Tuning a nanobody against UPF0102 protein MEALZ_3614

The surface this nanobody covers on MEALZ_3614, a UPF0102 protein from Gammaproteobacteria, takes in one face of a helix, a proline-rich loop and the strand that follows. Every structure and effect described here is computed by a structure prediction model, and no binding has been measured.

Target sequence: MLNPFKAKHLVSGESAEEKAHRFLIEQGLQPVARNFRCRLGELDLIMKDGEALVIIEVRYRKSDRFGSALESVTPRKQSRIIAATRFYLSRHPSPCPIRFDVVAVSGNANIDWIKNAFLT

Starting nanobody: DVQLVESGGGLVQAGGSLRLSCAASGFTFSAYWMYWGRQAPGKGREWVSGILQDGSNTAYASSVKGRFTISRDNAKNTLYLQMNNLKPEDTALYYCARLDMENGLLYYWGQGTQVTVSS

A model of the two together, with the target as the first chain:
């Protein structure tokens, strides 16, 4: 009864992260890295917006009825993103400013992009 | 105690030049990434330029690229910003900053030096 194409569909279908990535490229951001992982945390998307190195947290919402994308990124999650970013920068030094954005992707494919979503 | 002291601001006519200095003390200056930022009245702080430890890797905001040059003298513990072809929109309080990688990517900011560009 297991369908390997269903498992591939769940893994290979256009996820919120894929939708966000394509959207941001269309907005002029340059891809740098994806799914960077370390012991301290994980970074969904790392991109360049002009001179800024932008760390993007991608959130999925079943509904865009209500709620800020920023509210869905808890203080604990923000701390883990910051810690993973420190590790990334130790390996990839950059004189450019660091920016943290949130992209919320709704079930109806609406995208809400919050620049400078949290400050360090 | 960490200190960053900016100087060299002033009143200048559009098209003029200024050189800002940031004297650093209380830490190993040569080990840190350094930045210039600015804040115009009623606006948020804007990144202007950054420089890595040895001075060879620099970046600039698009609004100042080609006009401003960041540099550092590690022997003198001093950060510089050479500002040429100044425009009225460059009017701001200019801060130098040290990125504190050990404490969650926090910036330590100086007190700032005022730059006023008259048209």

At the start, binder W33, W47, L52, N57 and A59 gather around the target's loop, while M101 and L105 in the binder's CDR3 meet the helix. All mutations are in the binder, and each variant is made from, and compared with, the best design so far.

What does L99F do, given that L99 in CDR3 has no steady contact with the target?

Prediction: The effect is positive, and L99F is kept. F99 reaches target L89, probably because the larger ring spans a gap. Binder Y35 also gains packing against target P95 and a hydrogen bond to the backbone of target C96.

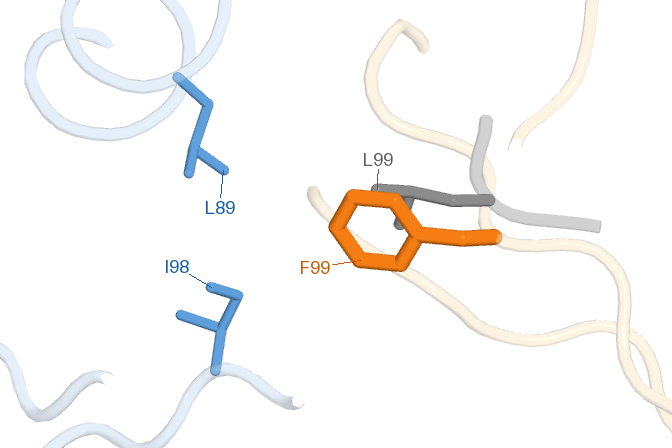
L99F is shown with the old side chain in gray, the new one in orange, and target L89 and I98 in blue. Dashes in these pictures mark polar contacts in a single prediction; the discussion ignores those that don't recur across predictions.

How about L52R + Y107F, where L52 in CDR2 rests on target P93 and P95, and Y107 in CDR3 grazes target P97 and I98?

Prediction: The effect is strongly negative, and the binder can no longer be placed reliably. Charged arginine may suit the nonpolar proline rings poorly, though neither mutation is tested alone.

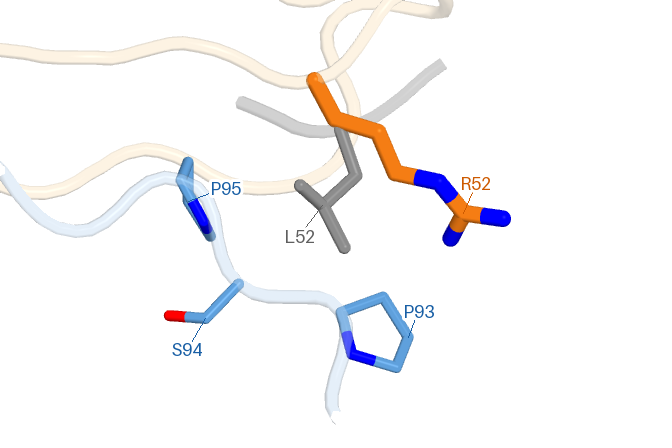
L52R is shown beside target P93, S94 and P95.

What follows from Y35N + F99I, when Y35 in CDR1 holds target P95 and C96, and F99 meets target L89?

Prediction: This pair has a negative effect. Neither new residue keeps a steady contact, although binder M101 gains a backbone hydrogen bond to target R86. The smaller side chains probably fall short of the surface.

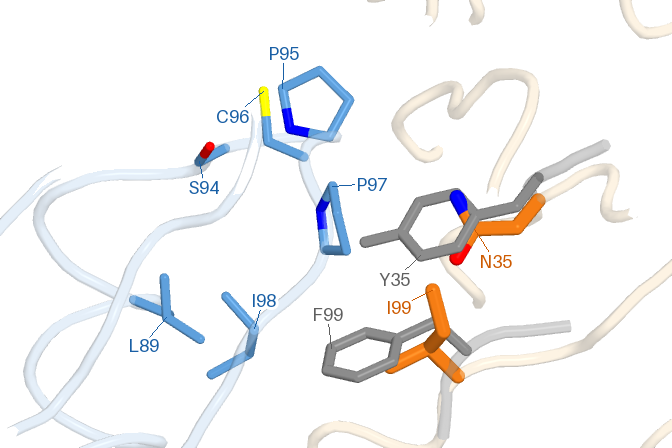
Y35N + F99I appears with target L89 and S94 through I98.

G50 in CDR2 only brushes target P95. What happens with G50Q?

Prediction: A strongly negative effect follows, with no dependable model of the complex. Glycine has no side chain, so there may be no room here for glutamine.

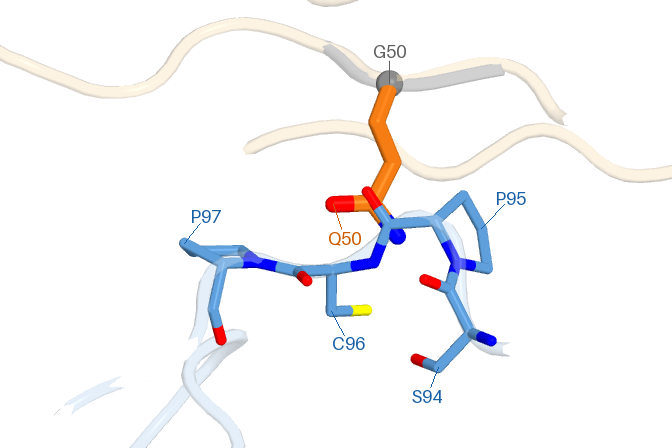
G50Q is overlaid on the earlier design's pose, beside target S94 through P97.

What about W33Y + I51Y, where W33 in CDR1 lies against target L89 and P93, and I51 in CDR2 hardly reaches target P95?

Prediction: The effect is negative and large, leaving the binding position uncertain. Tyrosine may cover less surface at 33 or crowd CDR2 at 51.

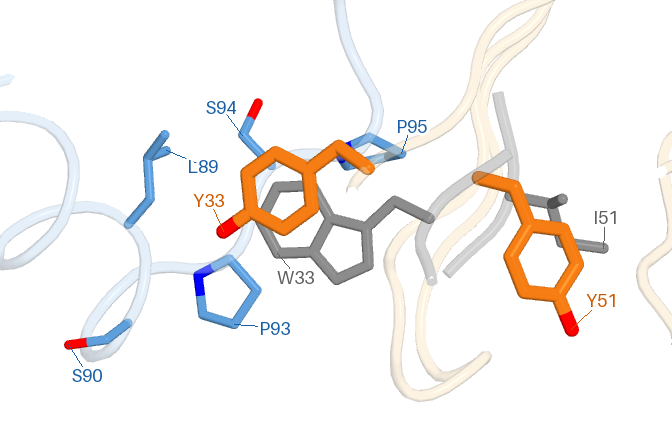
W33Y + I51Y is shown near target L89, P93 and P95.

How does F99D + M101S fare, with both original residues touching target L89, and M101 also touching target R86?

Prediction: Its effect is strongly negative, and no trustworthy arrangement emerges. Two short polar side chains probably leave the helix without its hydrophobic cover.

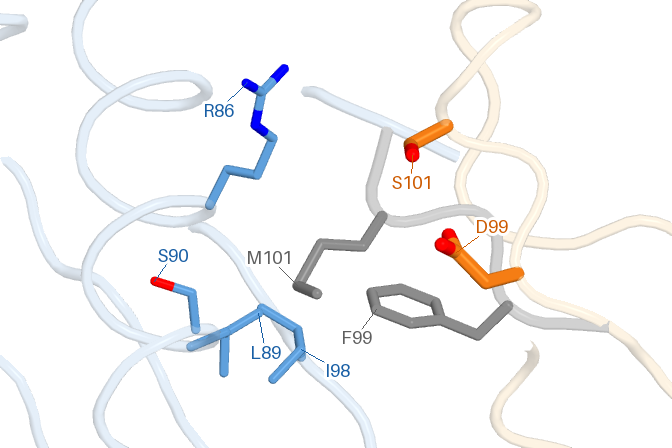
F99D + M101S is overlaid on the earlier design's pose, near target R86, L89 and I98.

In CDR2, L52 sits on target P93 and P95, while T58 skims target P95. What does L52I + T58V do?

Prediction: The effect is positive, and both mutations carry forward. Their own contacts are unchanged, but binder W33 adds packing with target S94 and P95, and binder Y35 with target C96. The pair may seat the target's loop more snugly, though neither mutation can take sole credit.

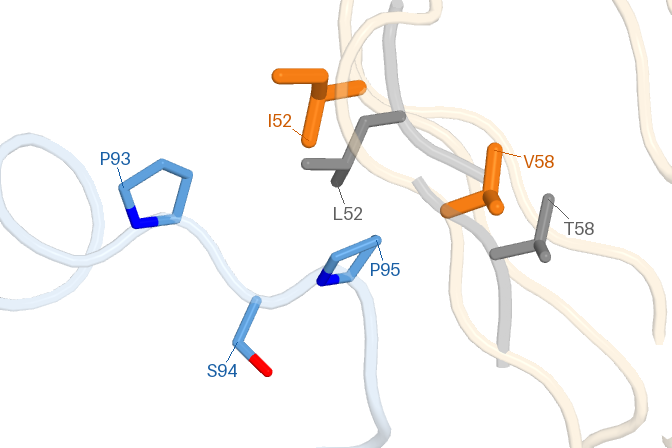
L52I + T58V appears beside target P93, S94 and P95.

What comes of W33R + G50T, now that W33 covers target L89, P93, S94 and P95, and G50 lightly touches target P95?

Prediction: Here the effect is strongly negative, with no clear placement of the binder. A charge replacing a broad ring, crowding at 50, or both could be responsible.

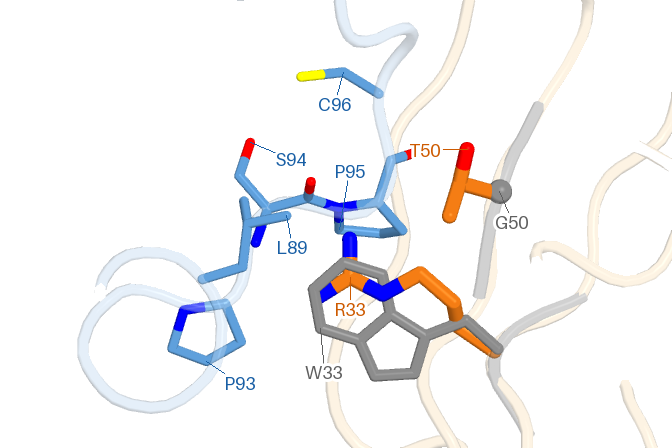
W33R + G50T is overlaid on the earlier design's pose, near target L89 and P93 through C96.

The backbone of E102 in CDR3 forms a hydrogen bond with target R86. What is the effect of E102D?

Prediction: It is essentially neutral, and E102 stays. D102 only grazes target R86, suggesting that the hydrogen bond contributes little.

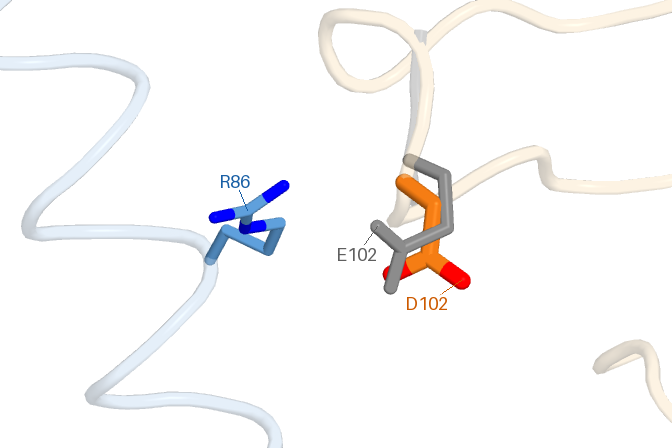
E102D is shown beside target R86.

What does E102Y do, putting an aromatic ring on that same partner of target R86?

Prediction: The effect is again about neutral, so E102 remains. Y102 makes only faint contact with target R86. Negative charge seems unnecessary here, which fits an original contact made through the backbone.

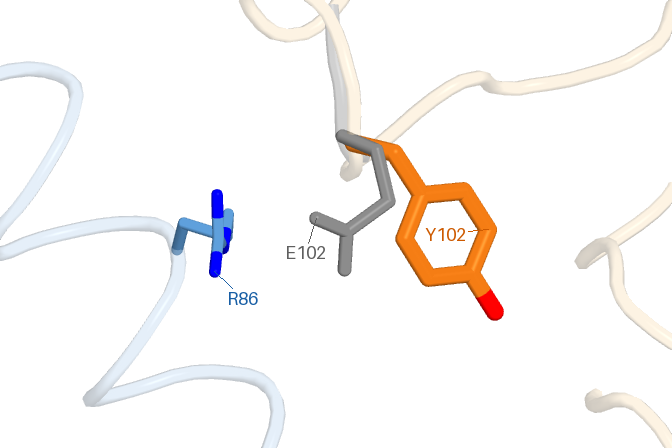
E102Y is shown beside target R86.

How does I52Q change things, given that I52 presses against target P93 and P95?

Prediction: The mutation has a negative effect. Q52 keeps target P93 but loses P95, and a polar amide is probably a poorer match for the proline rings.

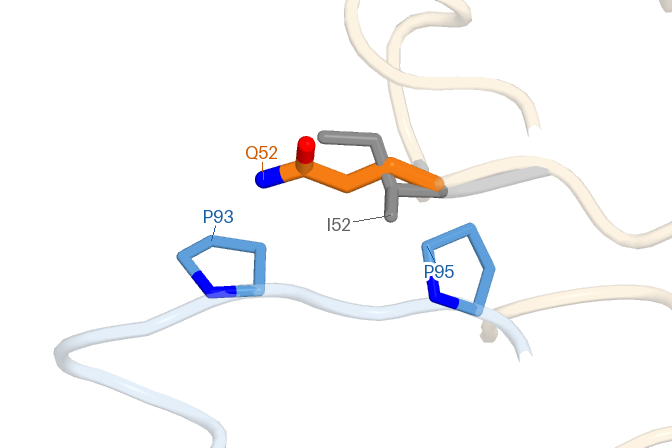
I52Q appears with target P93 and P95.

And I52K, which replaces the same isoleucine over those two target prolines?

Prediction: The effect is strongly negative, and the binder finds no reliable position. Because this mutation stands alone, it suggests that a positive charge suits this patch even less than a neutral amide.

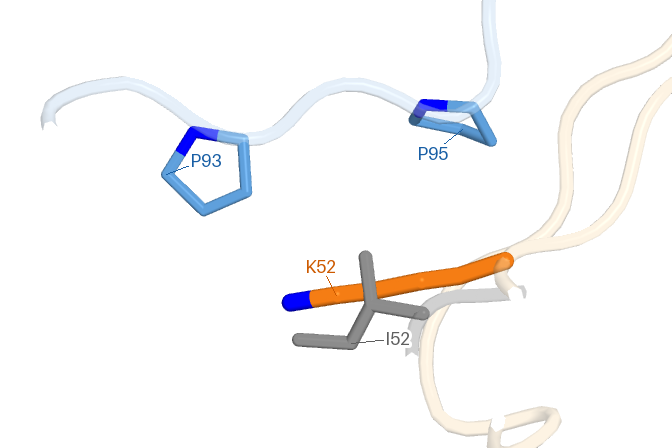
I52K appears with target P93 and P95.

What about I52K + L105H? I52 covers the two target prolines, while L105 touches target I82, T85, R86, F100 and T120, with a backbone hydrogen bond to the last.

Prediction: Together they have a strongly negative effect. K52 has no steady contact, and H105 merely skims target I82, R86 and T120. Binder M101 loses target L89, although binder L106 picks up target I98. Hydrophobic packing seems to suffer at both sites, but I52K alone is damaging enough to obscure the histidine's share.

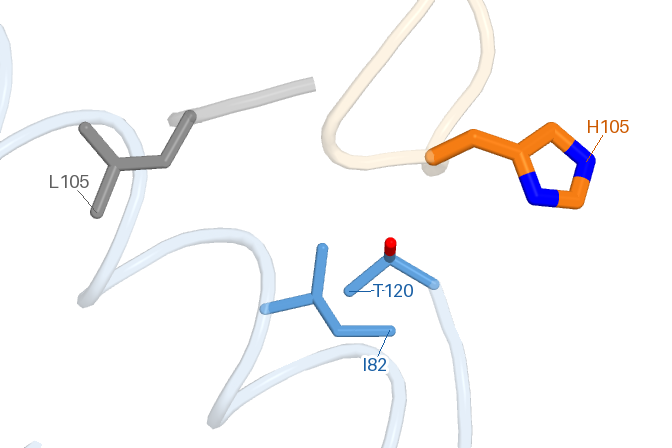
L105H is shown near target I82 and T120, with the earlier binder overlaid on the new pose.

How does I51W + G104S fare, where I51 brushes target P95 and the backbone of G104 in CDR3 hydrogen-bonds to target T120?

Prediction: A large negative effect results. W51 has no steady contact, and S104 just reaches target I82 and L119. Binder W33 loses target P95, and binder Y35 loses its packing and hydrogen bond with target C96. Bulky tryptophan may disturb the face that holds the loop, though serine could contribute.

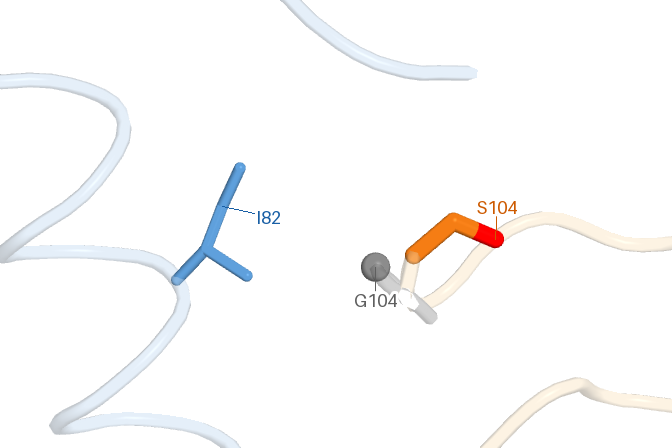
G104S is shown beside target I82.

What does G50Y + F99M do, with G50 at the edge of target P95 and F99 against target L89?

Prediction: The effect is strongly negative, and the complex cannot be modelled with confidence. Crowding at 50 would fit the glutamine and threonine variants too, but losing the ring at 99 may also matter.

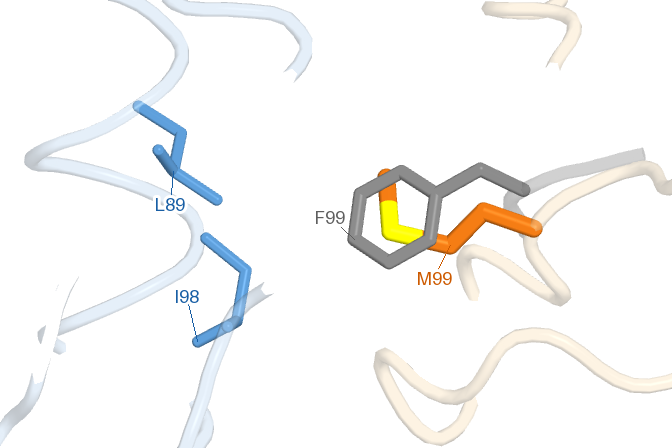
F99M is overlaid on the earlier design's pose, beside target L89 and I98.

What happens with N57V + G104L, where N57 in CDR2 hydrogen-bonds to the backbone of target P93, and the G104 backbone to target T120?

Prediction: The effect is positive, and both mutations are kept. V57 packs against target P93 and P95, and L104 against target I82, T85, R86 and F100. Binder L105 gives up target I82 and T85, while binder F99 shifts from target L89 to I98. The new nonpolar packing probably outweighs the lost hydrogen bonds, though each mutation's share is unknown.

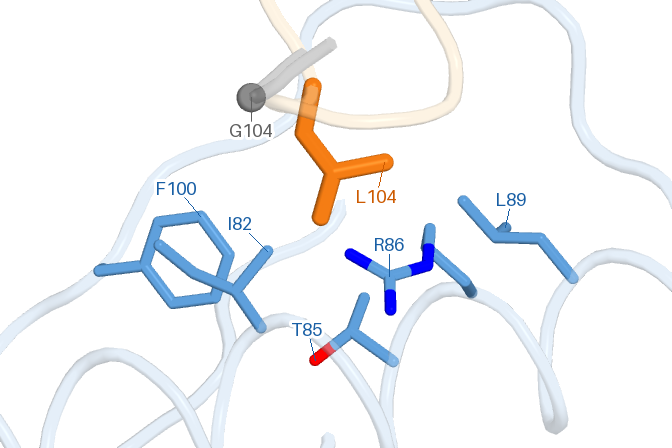
G104L is shown with target I82, T85, R86, L89 and F100, with the earlier binder overlaid on the new pose.

The best design overall carries L52I + N57V + T58V + L99F + G104L. Relative to the start, the predicted effect is strongly positive, and the interface is modelled with confidence.

Final nanobody: DVQLVESGGGLVQAGGSLRLSCAASGFTFSAYWMYWGRQAPGKGREWVSGIIQDGSVVAYASSVKGRFTISRDNAKNTLYLQMNNLKPEDTALYYCARFDMENLLLYYWGQGTQVTVSS

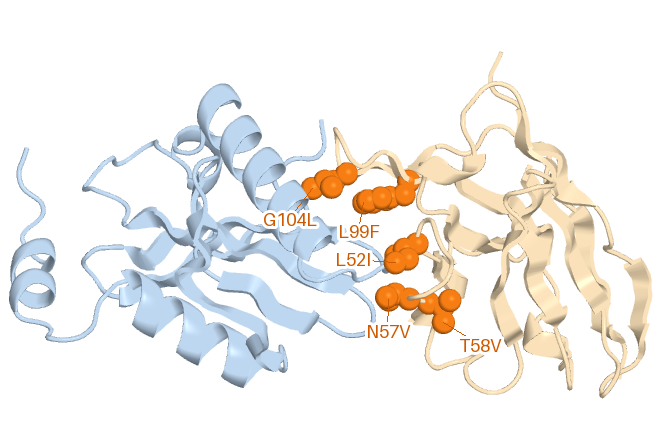
The whole final complex shows the target in pale blue, the binder in pale orange, and side chains that differ from the start as orange spheres.

What does this target want from a binder? Around its proline-rich loop, the predictions favor aromatic rings at binder W33 and Y35, the latter hydrogen-bonding to the backbone of target C96, and branched nonpolar side chains at binder I52 and V57. Binder W47 and A59 extend this cover, and binder S62 hydrogen-bonds to target E51. Over the helix and strand, they favor hydrophobic CDR3 residues: F99 on target I98, M101 on target R86 and L89, and L104 among target I82, T85, R86 and F100. Binder position 102 accepts glutamate, aspartate or tyrosine about equally.

The predictions also favor keeping glycine at binder position 50 and avoiding polar or positively charged side chains at 52. Less firmly, since the evidence comes from paired mutations, they argue against large rings at 51, replacing W33 or Y35, and polar substitutions at 99, 101, 104 or 105.